The site posed a problem of mixed chemistry: a largely helical surface on which alanines and leucines lay among acidic and basic side chains. A binder had to cover the nonpolar patches without stranding the charges beside them. The target was a DinB-like domain-containing protein from Actinomycetota, and the binder a 68-residue minibinder. Structures and effects on binding were all computed, and none was measured.

Target sequence: MDPSFVADYRAATEDFLAAAALAEPADLDRRRAGGWSARQVIHHVADSETQSYARLRRLLAEPGTLIQGYDEGAWAACATLGYEELPVEHALDVIRAVRTASADLLERLAPEDLALEGRHSESGAYSVATWLETYTRHPREHARQLAEALAAPDGR

Starting binder: SNGIDFDGLLANPDFQFDTREILRRIRGVLDRADAKLRAGEMTEAEVQELRDAAQTLTNLLHRIAARR

This is the structural model for those sequences.
Amino acid sequence: MDPSFVADYRAATEDFLAAAALAEPADLDRRRAGGWSARQVIHHVADSETQSYARLRRLLAEPGTLIQGYDEGAWAACATLGYEELPVEHALDVIRAVRTASADLLERLAPEDLALEGRHSESGAYSVATWLETYTRHPREHARQLAEALAAPDGR
Amino acid sequence: SNGIDFDGLLANPDFQFDTREILRRIRGVLDRADAKLRAGEMTEAEVQELRDAAQTLTNLLHRIAARR
């Protein structure tokens, strides 16, 4: 186990949750034209984390597994999924719970486990190392995106 | 004082305009939280959680700016 990558993965969770904590209720729906609001970003990250949860387990338990991509734009636009209306509290609970569970698995990895692979439907080889890089980076990218939405000009 | 040097952060030439706008928004959140604390509308613990979140986010913004 290399504590530095697990610590960095955990820190990325806290980076995202910090950005979300600074979202005052009145600003959750603020957005630039053509962009997402903080509310939409939070729901997207929650749904992305449910994908990450299953992907890690499949890579570890089912060598050669298919890692299916999904249309995140279609999910965000689906009215029933409520990205523009639902309170964010349960989405934030999902994010924290999923990433806590995933970090527990990451602490159990042997170094060679990082090379375990499946196949991504679009990009080919997809390893545990690929998973780790992706899901350490993405919440930080979305933390910045969330903060940008909160800082959108008054015209929105 | 909240321990975050907003004057220094806002003067940093490496930050782009959008990053400075984010920093100004963060400072506003903390100022409003301090006002709510004085008004009895927030607890000291709740305000401290916001200060910690602000420190975490400003650290992230620094790391992003350093990578360009």
């Amino acid at each position: 186990m290399d504590p530095s990558f697990v610590a960095d993965y955990r820190a990325a969770t806290e980076d995202f949750l910090a950005a979300a904590a600074l979202a005052e209720p009145a600003d959750l729906d603020r957005r630039r034209a053509g962009g997402w609001s903080a509310r939409q970003v939070i729901h997207h990250v929650a749904d992305s984390e449910t994908q990450s949860y299953a992907r890690l387990r499949r890579l570890l338990a089912e060598p050669g597994t298919l890692i299916q991509g999904y249309d995140e734009g279609a999910w965000a636009a689906c009215a029933t999924l409520g990205y523009e209306e639902l309170p964010v509290e349960h989405a934030l609970d999902v994010i924290r719970a999923v990433r806590t569970a995933s970090a527990d698995l990451l602490e159990r990895l042997a170094p060679e486990d990082l090379a375990l692979e499946g196949r991504h439907s679009e990009s080919g080889a997809y390893s545990v190392a690929t998973w780790l890089e992706t899901y350490t980076r993405h919440p930080r990218e979305h933390a910045r995106q969330l903060a940008e939405a909160l800082a959108a000009p008054d015209g929105r | 004082s909240n321990g975050i040097d907003f004057d220094g952060l806002l003067a940093n030439p490496d930050f782009q305009f959008d990053t400075r706008e984010i920093l100004r928004r963060i400072r506003g959140v903390l100022d409003r939280a301090d006002a709510k604390l004085r008004a009895g509308e927030m607890t000291e613990a709740e305000v401290q959680e916001l200060r910690d979140a602000a420190q975490t986010l400003t650290n992230l913004l620094h790391r992003i700016a350093a990578r360009r």

Helices 2 and 3 of the binder faced the site. Each mutant was compared with the parent, the best design up to that point, and every replacement was in the binder.

The first mutant combined T19D in helix 2 with L50K in helix 3. T19 had hydrogen-bonded to target R144, while L50 had grazed target A21 and L22. Checked in silico, the pair looked like a large downgrade, and no reliable complex emerged. Aspartate might have been expected to suit an arginine, so charge matching alone did not explain the result.

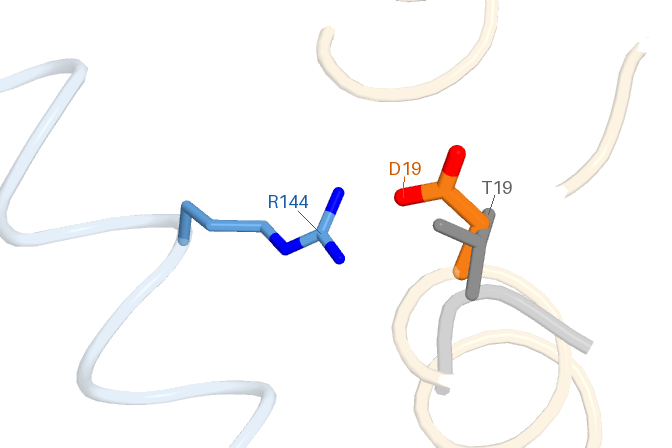
T19D on the parent's pose near target R144, with the old side chain gray, the new one orange and target residues blue. The close-ups each come from a single predicted structure, whose polar contacts are dashed; some don't hold up in repeat predictions, and the text doesn't count them.

Next came D18E with L60K. D18 had lightly touched target R32 and R144, and L60 had rested on target D15 and R140. This form was predicted to grip the target far less tightly, with no dependable placement. Lysine could have been repelled by R140, although the two replacements were not separated.

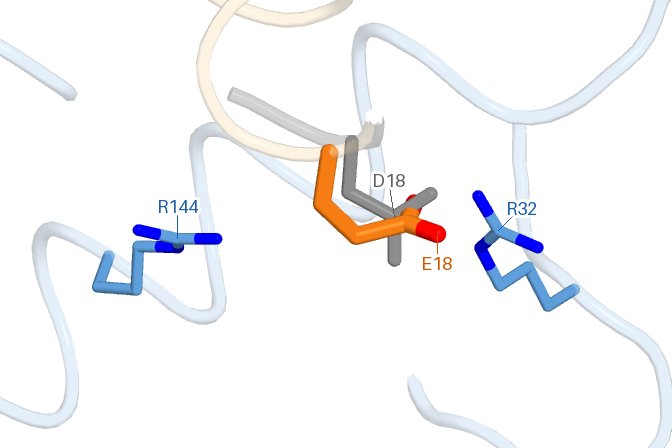
D18E on the parent's pose, with target R32 and R144.

R25L was paired with I64Q. R25 had formed a salt bridge with target D27, sat near the like charge of target R30, and both packed on target L150 and hydrogen-bonded to its backbone. I64 had lain against target R144. For predicted binding, the combination was very harmful, leaving the pose uncertain. Leucine could offer nonpolar contact but none of arginine's hydrogen bonds, a plausible part of the cost.

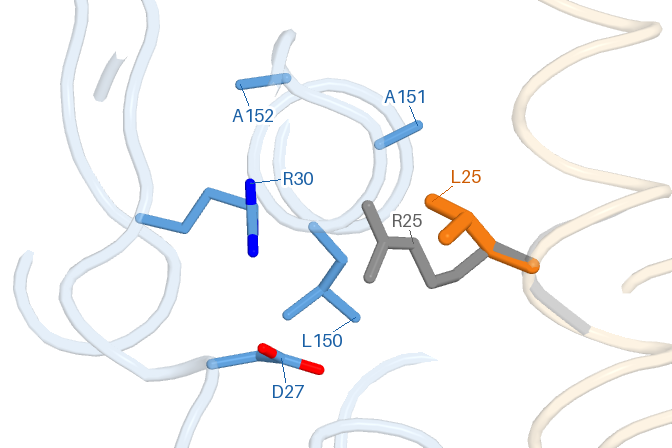
R25L on the parent's pose, with target D27, R30 and L150 to A152.

T19D returned alongside I64V, altering two contacts with target R144: the hydrogen bond from T19 and the packing from I64. The modelled effect was to weaken binding severely, and no trustworthy arrangement was found. Two poor mutants now shared T19D, which cast suspicion on it without isolating it.

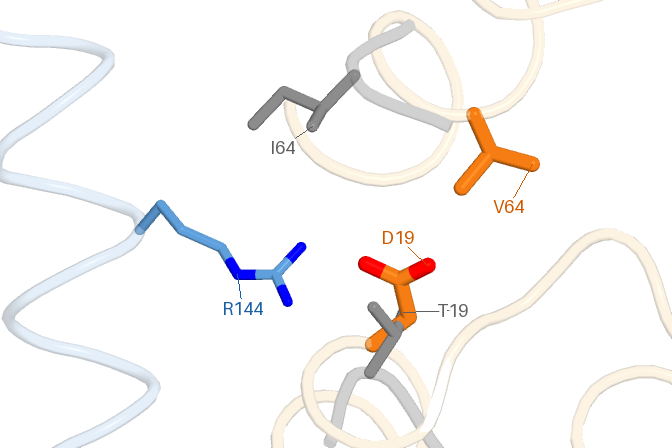
T19D and I64V on the parent's pose, with target R144.

R32Y and L61N followed. Binder R32 had made a salt bridge with target E24, a loop residue, and L61 had only brushed target R144. Computationally, this binder compared very unfavorably with the parent and could not be placed with confidence. Neutral tyrosine could not preserve the ion pair, which may have mattered more than the marginal leucine contact.

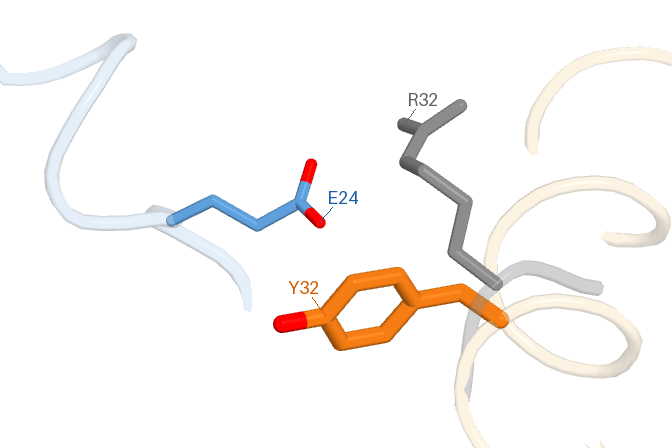
R32Y on the parent's pose, with target E24.

D18E was then combined with E21A, both in helix 2. D18 had been at the fringe of target R32 and R144, and E21 at the fringe of target A151. In silico this looked like an upgrade, and it became the parent. E18 kept the light contacts and added one with target E148, while A21 still skimmed A151. Binder R68 also came near target R144, a like charge. These contacts did little to explain the gain. Since D18E was acceptable here, L60K became the likelier culprit in the earlier pairing.

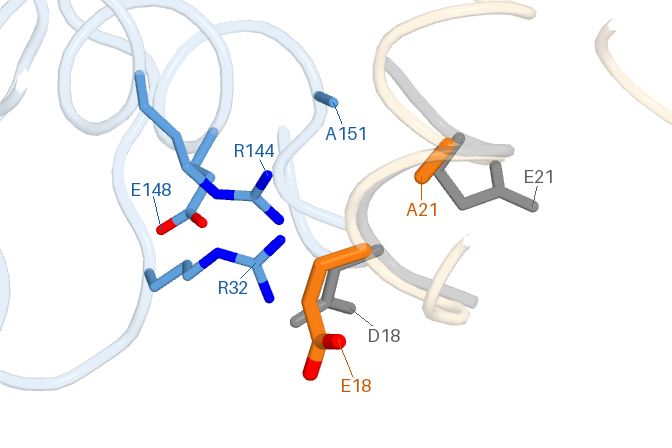
D18E and E21A, with target R32, R144, E148 and A151.

A53L and L60Q both altered helix 3. A53 had nestled against target A18 and L22, and L60 against target D15 and R140. The resulting form was expected to hold the target much more loosely, and its docking was unresolved. Leucine may have been too large where the helices approached closely, and glutamine would have made position 60 less hydrophobic.

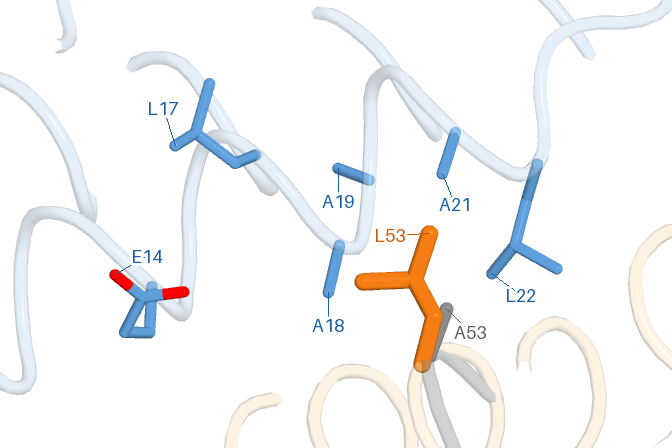
A53L on the parent's pose, with target E14, L17, A18, A19, A21 and L22.

I22E came with R32N. I22 had packed on target A147 and E148, and binder R32 had paired with target E24. For binding, the computed effect was strongly harmful, with no credible pose. The mutant would have put a carboxylate beside E148 while removing a salt bridge, and either could have been costly.

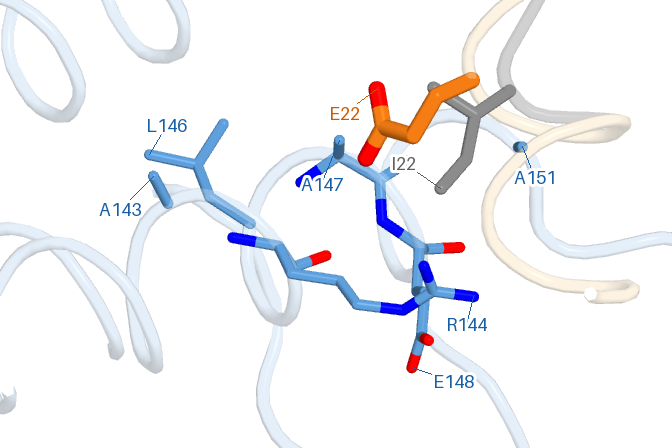
I22E on the parent's pose, with target A143, R144, L146, A147, E148 and A151.

R25P and A53I replaced the arginine that engaged target D27 and L150 and the alanine that met target A18 and L22. Together they were predicted to weaken binding greatly, and the binder had no well-defined position. Proline probably disturbed helix 2 as well as deleting polar contacts, while isoleucine again put bulk in a seemingly narrow space.

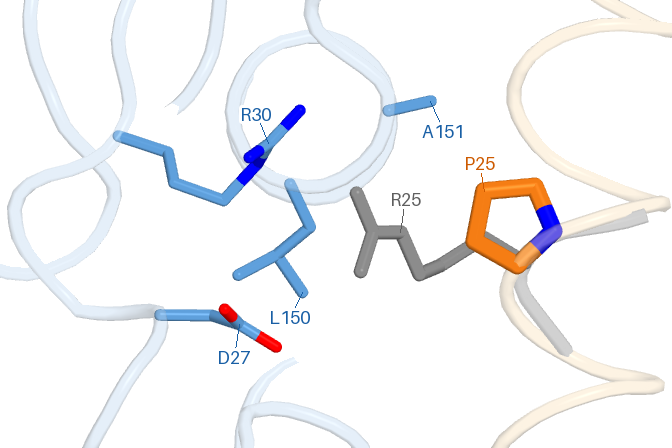
R25P on the parent's pose, with target D27, R30, L150 and A151.

I26A was tried with L60F. I26 had made slight contact with target L22, and L60 had covered target D15 and R140. Computationally, the mutant bound favorably compared with the parent and took its place. F60 retained both neighbors and reached target A143 and R144, while A26 made no persistent contact. Binder A54 settled on target L22. Meanwhile, L57 left target A19, I64 stopped packing on R144, and R68 moved away from that arginine. The broad ring plausibly fitted the flat guanidinium groups and aliphatic stems of the arginines, though the smaller residue at 26 may also have helped the helices settle.

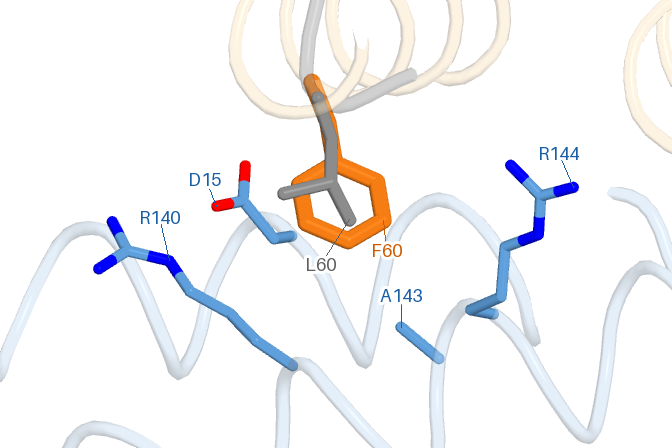
L60F, with target D15, R140, A143 and R144.

I22K and A54E put charges where I22 had met target A147 and E148 and A54 had met target L22. Checked in silico, they looked like a major downgrade, yielding no convincing complex. Lysine might have paired with E148, but any such benefit was presumably outweighed by the cost of placing charges against nonpolar surface.

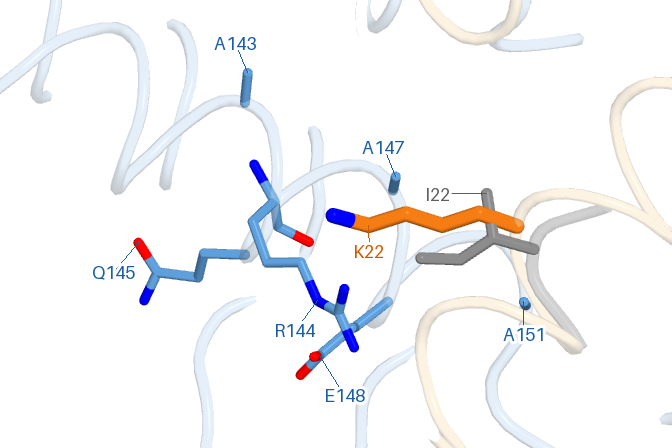
I22K on the parent's pose, with target A143, R144, Q145, A147, E148 and A151.

R25I was combined with A53V. In this parent, R25 had salt-bridged target E24 and D27, hydrogen-bonded to the backbone of target L22 and L150, and packed on target L150 and A151. A53 still lay on target A18 and L22. The modelled grip was far weaker and the pose indeterminate. Isoleucine could supply no side-chain hydrogen bonds, and even valine may have crowded position 53.

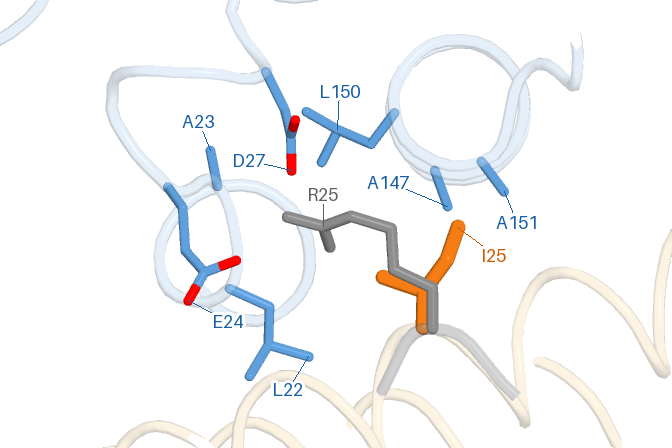
R25I on the parent's pose, with target L22, A23, E24, D27, A147, L150 and A151.

I22L and F60M kept both positions hydrophobic. I22 had rested on target A147 and E148, and F60 had spanned target D15, R140, A143 and R144. For predicted binding the pair was highly detrimental, and no secure placement remained. Shape apparently mattered too: leucine branches differently from isoleucine, and methionine lacks a flat ring.

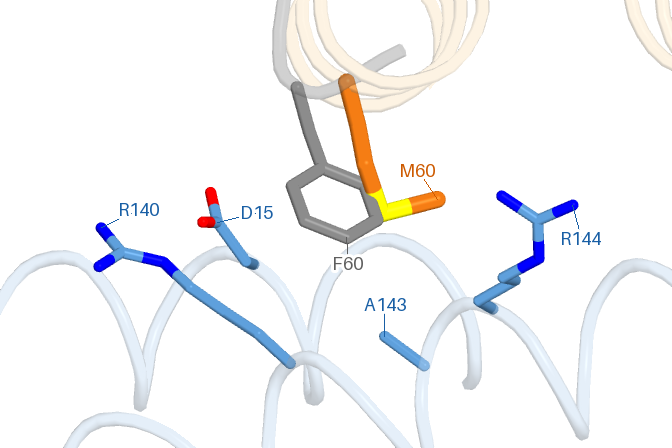
F60M on the parent's pose, with target D15, R140, A143 and R144.

R25Y was paired with I64E. R25 had held its polar network around target E24, D27 and L150, whereas I64 by now only grazed target R144. The computed effect was to strengthen binding, and this mutant became the parent. Y25 hydrogen-bonded to target D27 and the backbone of target E24, and packed on D27, L150 and A151. E64 formed a salt bridge with R144, and binder V29 gained contact with target L22. Unlike leucine, proline or isoleucine, tyrosine offered both packing and a hydrogen-bonding side chain, which may explain why it could stand in for arginine. The new ion pair could equally have supplied the gain.

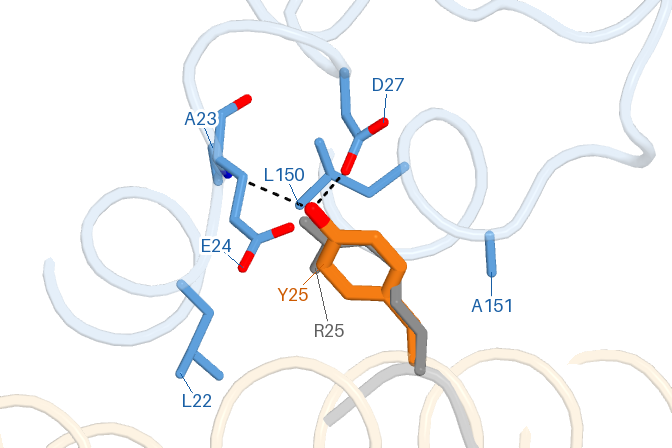
R25Y, with target L22, A23, E24, D27, L150 and A151.

E18S and A54G shortened two side chains. E18 had come to pack on target E148, and A54 on target L22. Computationally, this binder fared far worse than the parent. Its pose shifted, and neither new residue kept a stable target contact. Binder I22 and F60 both lost target R144, and V29 lost target L22. The two trimmed contacts may have helped hold the helices in register, and glycine could also have loosened helix 3.

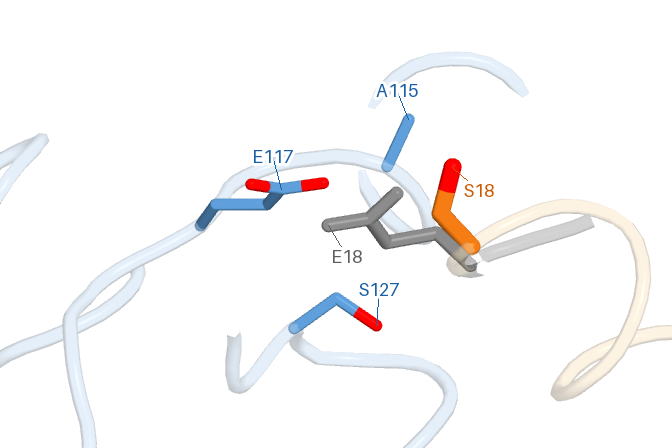
E18S with the old binder laid onto the new pose, showing target A115, E117 and S127.

E18N was tested with I22K. E18 had lain against target E148, and I22 against target R144, A147 and E148. In silico, this looked like a steep downgrade. N18 only brushed target R32 and E148. K22 stayed on A147 and E148 but lost R144, and the hydrogen bond from binder T19 to R144 disappeared. Repulsion between lysine and R144 was a plausible cause, though the shorter side chain at 18 could have contributed.

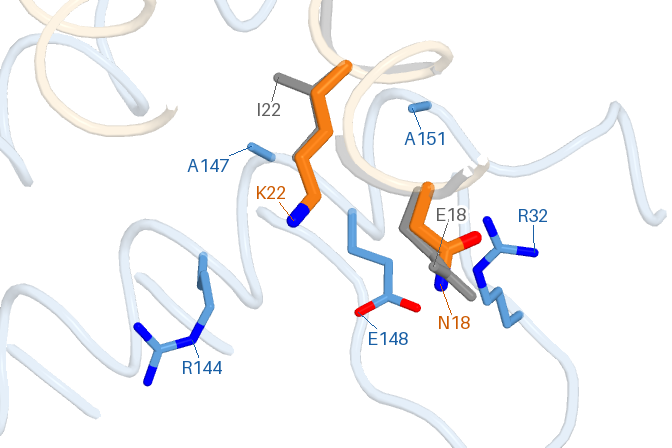
I22K and E18N, with target R32, R144, A147, E148 and A151.

The best design overall was the R25Y/I64E mutant, which also carried D18E, E21A, I26A and L60F. It was predicted to bind far better than the starting binder, with a confidently modelled interface.

Final binder: SNGIDFDGLLANPDFQFETRAILRYARGVLDRADAKLRAGEMTEAEVQELRDAAQTLTNFLHREAARR

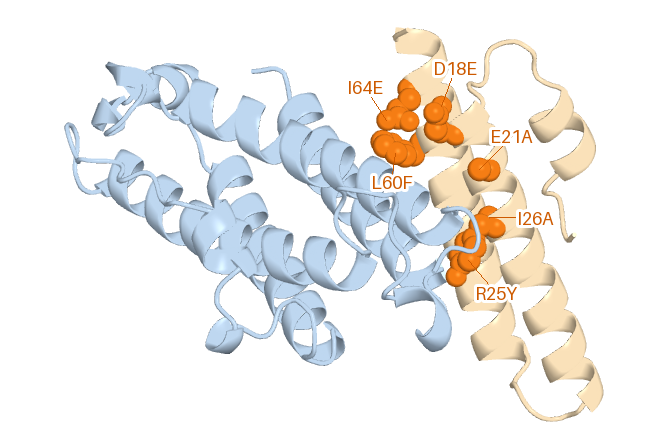
The whole final complex, with the target pale blue, the binder pale orange and side chains that differ from the start as orange spheres.

Because replacements came in pairs, the preferences at single positions remained inferences. The predictions favored surrounding target R144 with a hydrogen bond from binder T19, packing from I22 and aromatic F60, and a salt bridge from E64. Binder I22 and E18 also covered target E148. At the other side of the site, they favored a residue at binder 25 that could both pack on target L150 and hydrogen-bond to target D27, as tyrosine did. Binder R32 and R63 supplied positive partners for target E24 and D15. Around target A18 and L22, the favored design kept small alanines at binder 53 and 54, supported by V29, T56 and L57.

The predictions disfavored mutants with extra bulk at binder 53, glycine or glutamate at 54, a charge or even leucine at 22, aspartate at 19, or serine or asparagine at 18. They also went against those with an aliphatic residue or proline at 25, a neutral residue at 32, or lysine, glutamine or methionine at 60.